# Minibinder changes against a MADF domain-containing protein

The target is a MADF domain-containing protein from Cellia.

Target sequence: PIQATEKVLHLIQLVGTYPCLWKDSDRQYKNHEIRHQARREIGAALDEKPEDAQEKWKNLMNTYRRTKKEIARSQTTGSGASKILQDVWYGYEAMSFLHDTVVTRRTLNSVSKKVCM

Starting minibinder: SRAEEFAEEIIRTAEFVARLARDNVEAARREGPGEIPEDNAEQNARFYGAQLRRLRRDLRRLRELIEEEAAEEQ

Folding the sequences together gives this model.
Amino acid sequence: PIQATEKVLHLIQLVGTYPCLWKDSDRQYKNHEIRHQARREIGAALDEKPEDAQEKWKNLMNTYRRTKKEIARSQTTGSGASKILQDVWYGYEAMSFLHDTVVTRRTLNSVSKKVCM
Amino acid sequence: SRAEEFAEEIIRTAEFVARLARDNVEAARREGPGEIPEDNAEQNARFYGAQLRRLRRDLRRLRELIEEEAAEEQ
């Protein structure tokens, strides 16, 4: 059986291959039918209900945003970047396709990009 | 030991990532040349690059853990 870490990495890899779920410039980003189909395909690949995979993704996004905020705050306070990277949650770098699309409070709370499955 | 458990976790993750990469290549071969979207290839490269960086970091941490356990056993 696949360990929890491996299922998380698999989910992250899958979402990355469906830009309609995370890339706000994607032509299908607001296409409800295309996004639902992508979620079904992800669920099937993981042998899970689409709803369960979506809930896991929601939780990963929360962790990602929190981690990104912590990294930004540490760079402002003068903490070493390499030391902070040593402690970074393993999913953060795997979710690097989101680095340019997800904003933190440091970039003015005026932009909230919703990256949902 | 802690070091042994961590090493096993590193190995499991690396083997899983390698299997994902093999699956991606096999899927591309079934689709044929030019069937894989360019965006997917770019995103996969980012994903696997991140996994390589994580592996390098984990191996450095494993060395540190081995040294810590050796000192504790003195």
């Amino acid at each position: 059986p696949i360990q929890a870490t491996e299922k998380v990495l698999h989910l992250i890899q899958l979402v990355g291959t469906y830009p309609c779920l995370w890339k706000d410039s994607d032509r299908q980003y607001k296409n409800h039918e295309i996004r639902h189909q992508a979620r079904r395909e992800i669920g099937a690949a993981l042998d899970e209900k689409p709803e369960d995979a979506q809930e896991k993704w929601k939780n990963l996004m929360n962790t990602y945003r929190r981690t990104k905020k912590e990294i930004a705050r540490s760079q402002t306070t003068g903490s070493g970047a390499s030391k902070i990277l040593q402690d970074v949650w393993y999913g953060y770098e795997a979710m690097s396709f989101l680095h340019d699309t997800v904003v933190t409070r440091r970039t003015l709370n005026s932009v909230s990009k919703k990256v949902c499955m | 030991s802690r070091a042994e458990e961590f090493a096993e976790e590193i190995i499991r993750t690396a083997e899983f990532v390698a299997r994902l990469a093999r699956d991606n290549v096999e899927a591309a071969r079934r689709e044929g040349p030019g069937e894989i979207p360019e965006d997917n290839a770019e995103q996969n490269a980012r994903f696997y690059g991140a996994q390589l960086r994580r592996l390098r970091r984990d191996l450095r941490r494993l060395r540190e853990l081995i040294e810590e356990e050796a000192a504790e056993e003195q």

All structures and binding effects here are computed estimates that only experiments could confirm.

## The two helices and their connecting loop

Trial 1: what happens when the binder has methionine in place of Phe16, and glutamate in place of both Phe47 and Arg61?

Prediction: computed binding goes down sharply, and the model cannot place the binder reliably. In the starting design, Phe16 on helix 1 rests against target Glu6 and His10. On helix 2, Phe47 covers target Leu9, Ile12, Gln13 and Ala94, while Arg61 hydrogen bonds to the target's Gln86 backbone and pairs with Asp87. Charging a greasy contact and reversing a salt bridge could both be costly.

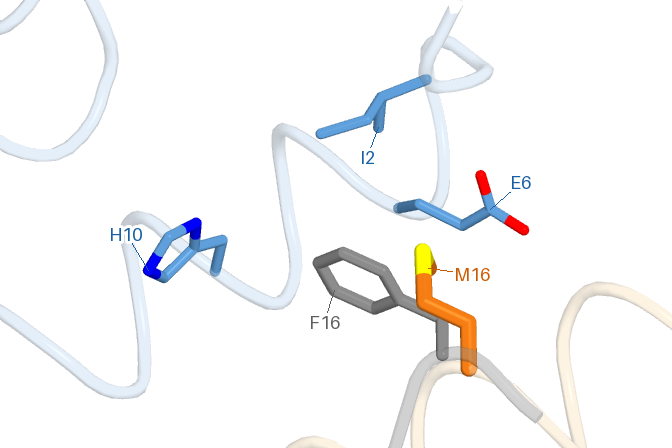
Methionine in place of Phe16, overlaid on the earlier pose near target Ile2, Glu6 and His10, with the old side chain gray, the new one orange and target residues blue. Each close-up shows one of several predicted models, with close polar atoms joined by dashes; the text goes by what most predictions agree on, which may be fewer bonds.

Trial 2: how does the binder fare with lysine in place of Asn40 and asparagine in place of Asp58?

Prediction: the pair is predicted to be harmless, with no clear gain. Lys40 lies against target Thr17 as asparagine did, and position 58 makes no lasting contact either way. Binder Arg57 loses its salt bridge to target Glu93. The starting design remains the running best.

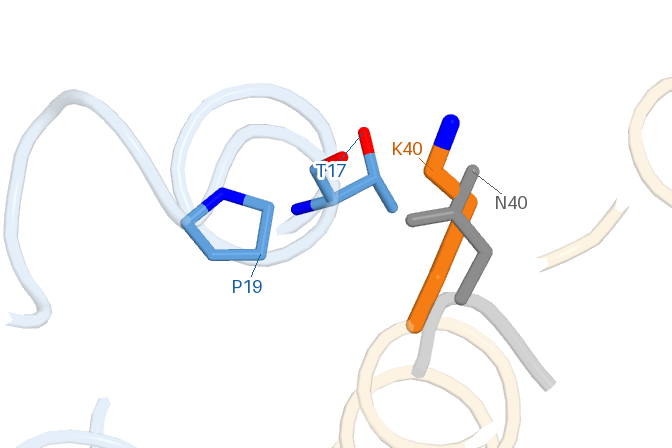
Lysine in place of Asn40, beside target Thr17 and Pro19.

Trial 3: what about glycine in place of Glu35, tyrosine in place of Asn40 and isoleucine in place of Ala45?

Prediction: this is a much poorer predicted binder, with no dependable pose. Of these binder residues, only Asn40 has a steady target partner, Thr17. A ring may fit badly there, or the flexible glycine in the loop and branched isoleucine in helix 2 may unsettle the binder itself.

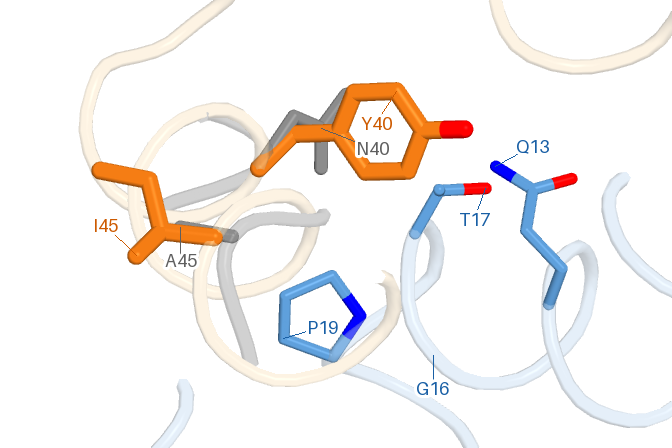
Tyrosine in place of Asn40 and isoleucine in place of Ala45, overlaid on the earlier pose near target Gln13, Gly16, Thr17 and Pro19.

Trial 4: what follows from serine in place of Arg46 and leucine in place of Tyr48?

Prediction: the changes are predicted to weaken binding greatly, leaving the docking uncertain. Binder Arg46 only grazes target Ser96 and Phe97, and Tyr48 only brushes target Gln13. Such light contacts do not explain so large a loss.

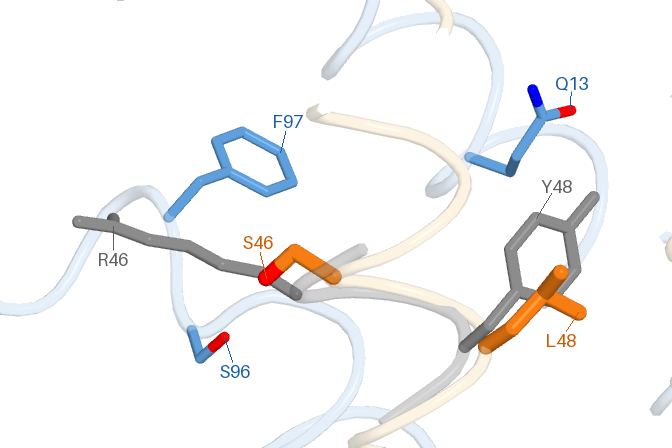
Serine in place of Arg46 and leucine in place of Tyr48, with target Gln13, Ser96 and Phe97.

## The middle of helix 2

Trial 5: how does the binder respond to arginine in place of Phe47 and histidine in place of Arg57?

Prediction: computed binding falls steeply, and no trustworthy pose emerges. Arginine brings a charge to the largely nonpolar patch around target Leu9 and Ile12. Histidine, shorter and mostly neutral, is unlikely to reproduce Arg57's packing against target Gln86 or its salt bridge to Glu93.

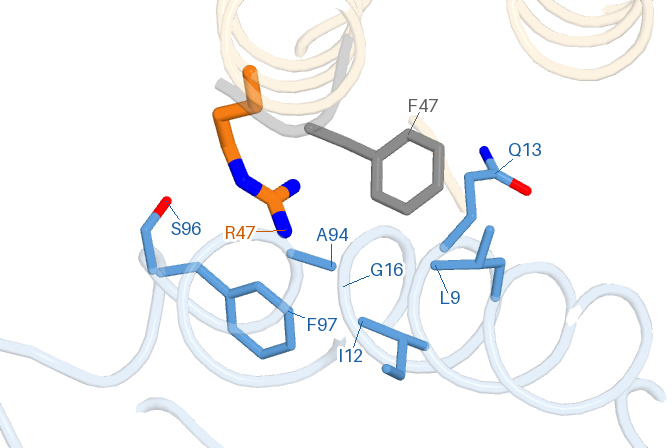
Arginine in place of Phe47, overlaid on the earlier pose near target Leu9, Ile12, Gln13 and Ala94.

Trial 6: what does methionine do in place of both Phe16 and Phe47?

Prediction: the swap is predicted to be very harmful, and the binder finds no convincing position. Methionine is still hydrophobic, so greasiness alone seems insufficient. A flat, rigid ring probably matters against target Glu6 and His10, against the Leu9 patch, or at both sites.

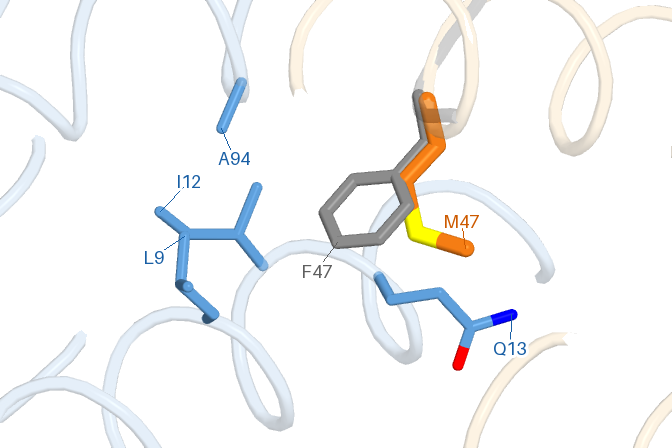
Methionine in place of Phe47, overlaid on the earlier pose near target Leu9, Ile12, Gln13 and Ala94.

Trial 7: what is the effect of arginine in place of Thr13 and glutamate in place of Ala50?

Prediction: the result is a far poorer predicted binder whose placement is unclear. Binder Ala50 sits against target Glu93, so glutamate would crowd one acid against another. Binder Thr13 only skims target Glu6 and Leu9, and a long cation may also fit poorly there.

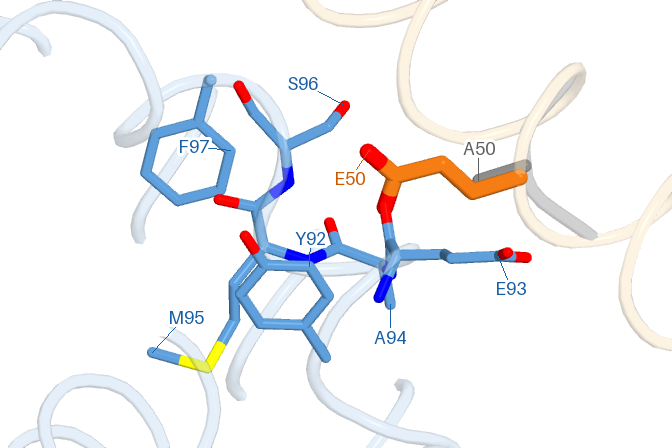
Glutamate in place of Ala50, overlaid on the earlier pose near target Glu93, Ala94 and Ser96.

## Contacts along both helices

Trial 8: what comes of leucine in place of Phe16, isoleucine in place of Val25 and serine in place of Asn40?

Prediction: computed binding goes down, and the pose is in doubt. Leucine offers target Glu6 and His10 less surface than the ring does, and serine may fall short of target Thr17. Binder Val25 has no regular target contact to lose.

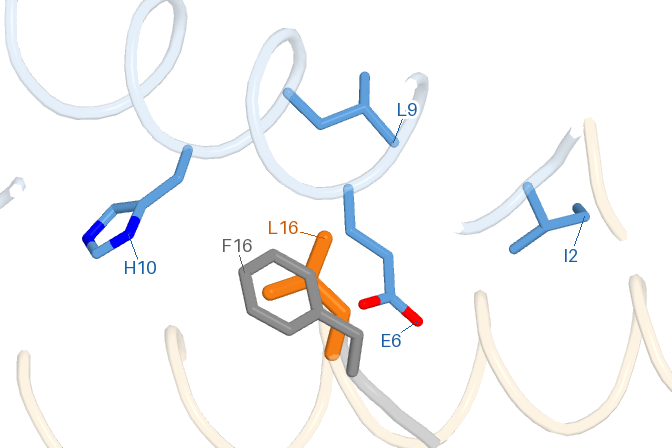
Leucine in place of Phe16, with target Ile2, Glu6, Leu9 and His10.

Trial 9: how about tryptophan in place of Phe16 and glutamate in place of Gln43?

Prediction: together they are predicted to weaken binding severely, with no settled pose. Tryptophan keeps an aromatic ring but may be too large beside target Glu6 and His10. Binder Gln43 lies against target Gly16 and Trp22, where a charge could be hard to bury.

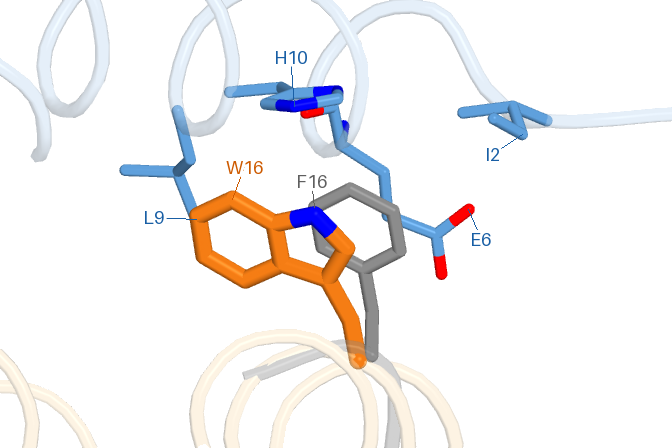
Tryptophan in place of Phe16, overlaid on the earlier pose near target Glu6, Leu9 and His10.

Trial 10: where do glutamine in place of Asn24, threonine in place of Phe47 and tyrosine in place of Arg61 leave the binder?

Prediction: it becomes a much poorer predicted binder that cannot be docked with confidence. Threonine is probably too small to cover target Leu9 and Ile12, and tyrosine cannot form a salt bridge with target Asp87. Binder Asn24 has only a glancing contact with target Gln13.

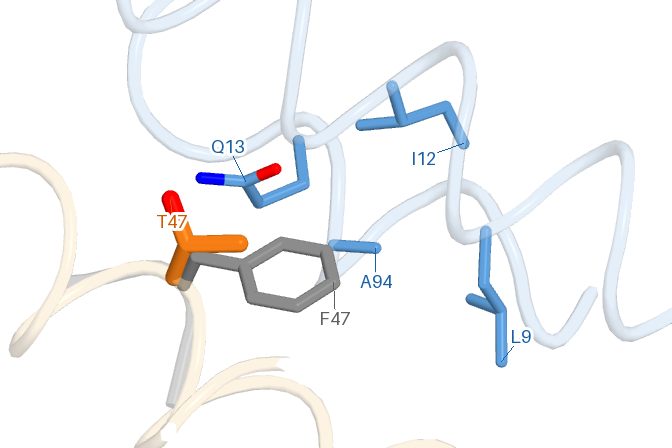
Threonine in place of Phe47, overlaid on the earlier pose near target Leu9, Ile12, Gln13 and Ala94.

Trial 11: what happens with tryptophan in place of Asp39, methionine in place of Asn40 and glutamate in place of Phe47?

Prediction: computed binding drops a long way, and the pose is unresolved. Losing binder Asp39 removes possible repulsion from target Asp26 but also a salt bridge to target Lys23, while methionine alters the contact with target Thr17. Every replacement of Phe47 so far accompanies a large loss, which implicates its ring, although it is never changed alone.

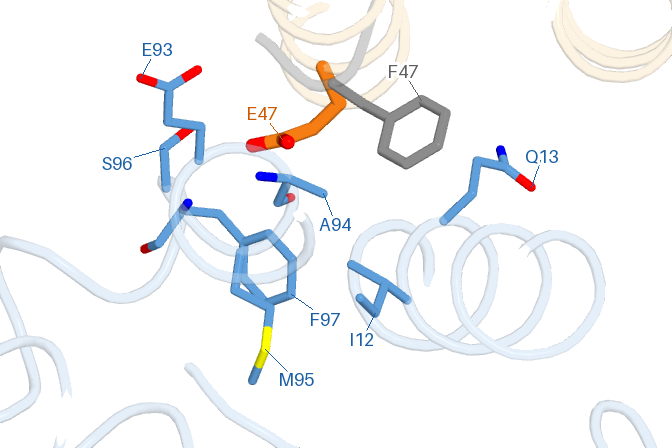
Glutamate in place of Phe47, overlaid on the earlier pose near target Ile12, Gln13, Glu93 and Ala94.

Trial 12: what results from tryptophan in place of Gln51, and threonine in place of both Leu20 and Arg61?

Prediction: the set is predicted to be highly harmful and yields no reliable pose. The short threonines would likely give up Leu20's packing on target His10 and Arg61's reach to target Gln86 and Asp87. Binder Gln51 just reaches target Leu9 and Ala94, where tryptophan may lack room.

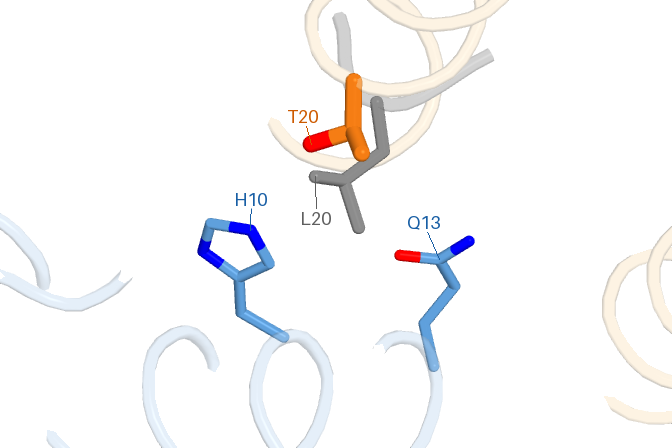
Threonine in place of Leu20, overlaid on the earlier pose near target His10 and Gln13.

## The start of helix 2 and its surroundings

Trial 13: what does the binder make of lysine in place of Asn40 and alanine in place of Gln43?

Prediction: this is a better predicted binder, and it becomes the running best. Lys40 keeps the contact with target Thr17, and Ala43 now meets Thr17 too, whereas glutamine lay against target Gly16 and Trp22. Binder Arg46 gains packing on target Phe97, and Arg53 a salt bridge to target Glu93. A small, helix-friendly alanine may let the helix seat better. Trial 2 found no clear gain with Lys40, which points toward Ala43 without isolating it.

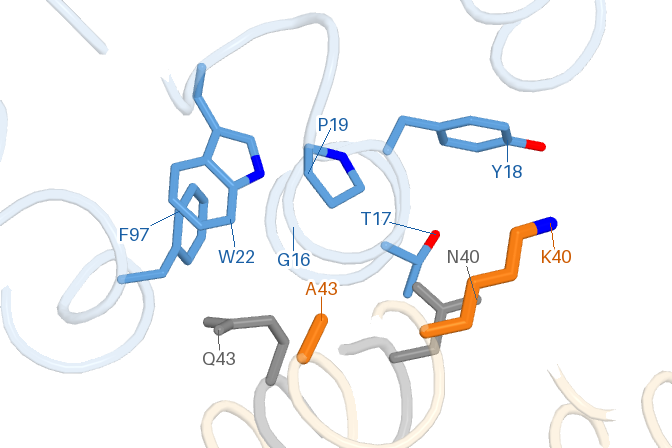
Alanine in place of Gln43 and lysine in place of Asn40, with target Gly16, Thr17, Pro19 and Trp22.

Trial 14: building on that, what about serine in place of Glu35, glutamate in place of Asp39 and glutamine in place of Glu73?

Prediction: computed binding goes up, and all three changes join the running best. The contacts do not show why. Binder positions 35 and 73 have no steady target partner, Glu39 remains near the like-charged target Asp26, and Arg46 loses its packing on target Phe97.

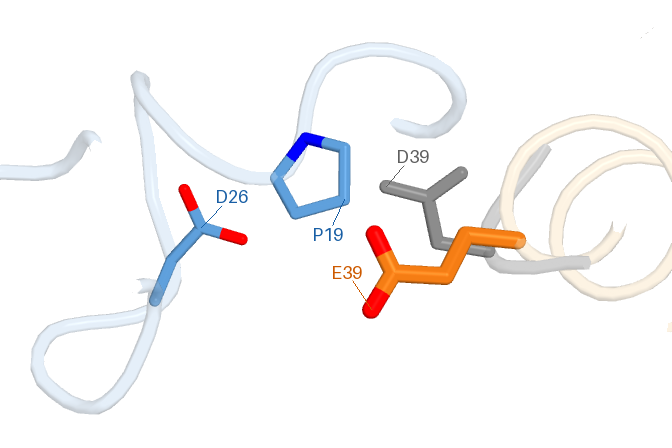
Glutamate in place of Asp39, with target Pro19 and Asp26.

Trial 15: how do arginine in place of Leu20 and phenylalanine in place of Asn44 perform?

Prediction: they are predicted to weaken binding greatly. Binder Leu20 packs against target His10 and Gln13; arginine hydrogen bonds to both but packs only against His10. Phe44 trades asparagine's hydrogen bond to Gln13 for contact with target Thr17, while binder Tyr48 picks up a bond to Gln13. The new hydrogen bonds may not repay the cost of stripping water from polar groups and disturbing the fit around Gln13.

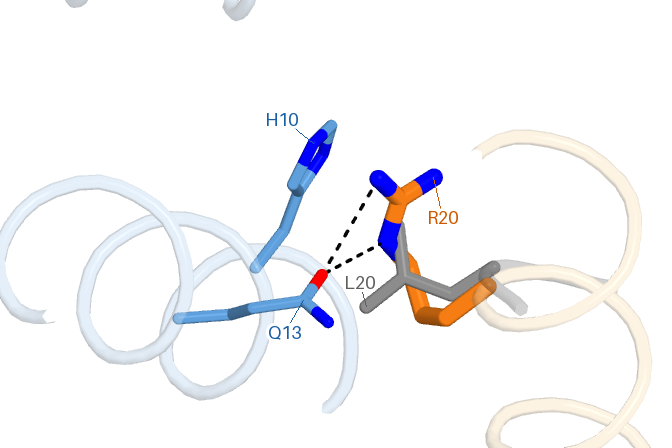
Arginine in place of Leu20, with target His10 and Gln13.

Trial 16: what is the outcome with lysine in place of both Arg46 and Gln51, and isoleucine in place of Arg61?

Prediction: computed binding goes down heavily, with no credible pose. The original contacts are all faint in the running best: Arg46 with target Gly16, Trp22 and Phe97, Gln51 with Leu9 and Ala94, and Arg61 with Gln86. They explain little, though Lys51 would put a charge beside a nonpolar patch.

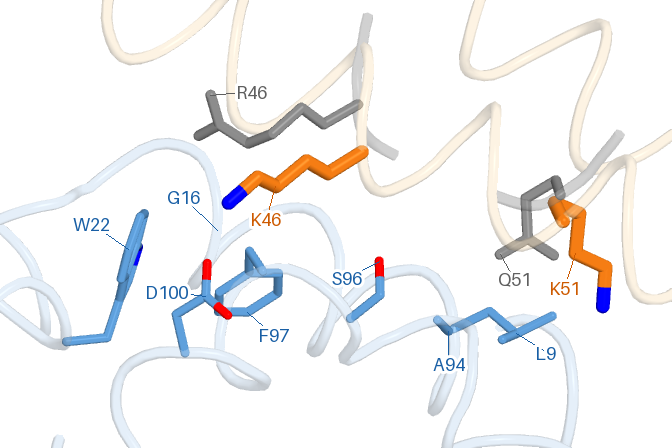
Lysine in place of both Arg46 and Gln51, with target Leu9, Trp22, Ala94 and Phe97.

## Helix 1 and the target's N-terminal end

Trial 17: what happens with tyrosine in place of Thr13, lysine in place of Asp23 and asparagine in place of Asp58?

Prediction: the design is a far better predicted binder and takes over as the running best. Where threonine only grazed target Leu9, Tyr13 packs against target Ala4, Leu9 and Tyr90. Binder Lys23 forms a salt bridge with target Glu6, where aspartate had no steady partner, and Asn58 brushes target Gln86.

Nearby, binder Phe16 gains target Ala4 and Thr5, and Arg19 gains Glu6, although Arg12 loses target Ile2. Filling a nonpolar space and complementing an acid could both help, and their shares cannot be separated.

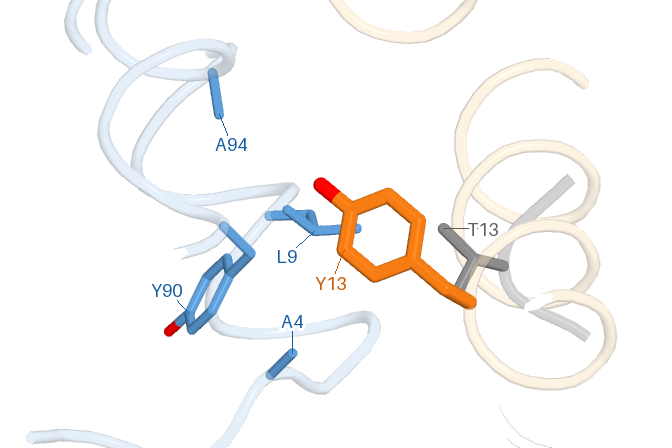
Tyrosine in place of Thr13, with target Ala4, Leu9, Tyr90 and Ala94.

Trial 18: what follows from tyrosine in place of Phe16, glutamine in place of Leu20 and lysine in place of Arg57?

Prediction: the combination is predicted to be very harmful. The pose shifts, and Tyr16 keeps target Glu6 but loses Ala4 and Thr5. Gln20 gives up leucine's packing on target Leu9, His10 and Gln13. Lys57 only skims target Leu85, without arginine's hydrogen bond to that backbone or its salt bridge to Glu93.

Binder Tyr13, Arg19 and Ala43 also lose contacts, with target Ala4, Glu6 and Thr17 respectively. Even modest changes in shape and polarity seem able to unseat this interface.

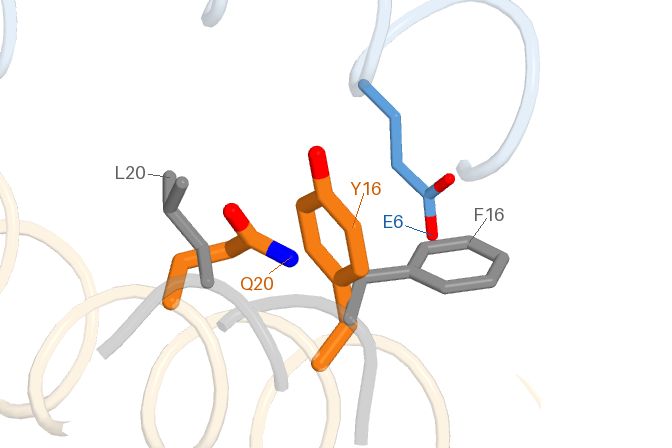
Tyrosine in place of Phe16 and glutamine in place of Leu20 near target Glu6, with the old binder overlaid on the new pose.

## What the target wants from a binder

The best design overall comes from trial 17 and also carries the changes from trials 13 and 14. It is a far better predicted binder than the start, with a confidently modelled interface.

Final minibinder: SRAEEFAEEIIRYAEFVARLARKNVEAARREGPGSIPEEKAEANARFYGAQLRRLRRNLRRLRELIEEEAAEQQ

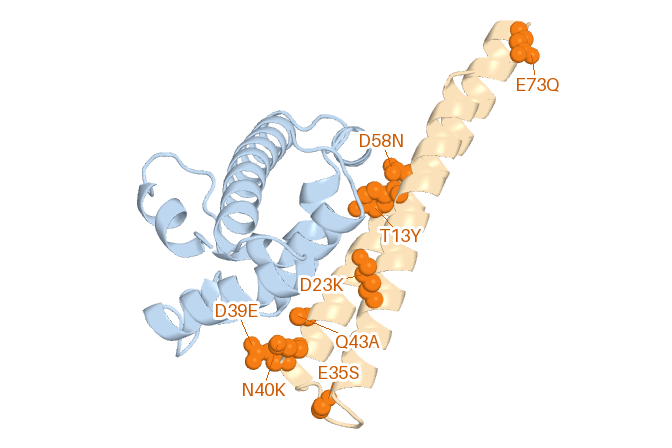
The final complex, with the target pale blue, the binder pale orange and side chains that differ from the start as orange spheres.

Because changes always come in groups, preferences at single positions are inferences. The predictions favor a core of aromatic and nonpolar binder side chains: Tyr13 against target Ala4, Leu9 and Tyr90; Phe16 against Ala4, Thr5 and Glu6; Leu20 against Leu9, His10 and Gln13; and Phe47 against Leu9, Ile12 and Gln13. They favor small residues at binder positions 43 and 50, facing target Thr17 and Glu93, and Asn44 as a hydrogen bond partner for target Gln13.

Around this core, they favor positive charges, with binder Arg19 and Lys23 meeting target Glu6, and Arg53 and Arg57 meeting target Glu93. Binder Arg57 also holds the target's Leu85 backbone, Arg54 lies against Tyr90 and Glu93, and Arg61 against Gln86.

The predictions argue against replacing Phe16 or Phe47, even with similar residues, against polar side chains at binder position 20, against acids at 43 or 50, and against giving up Arg57 or Arg61.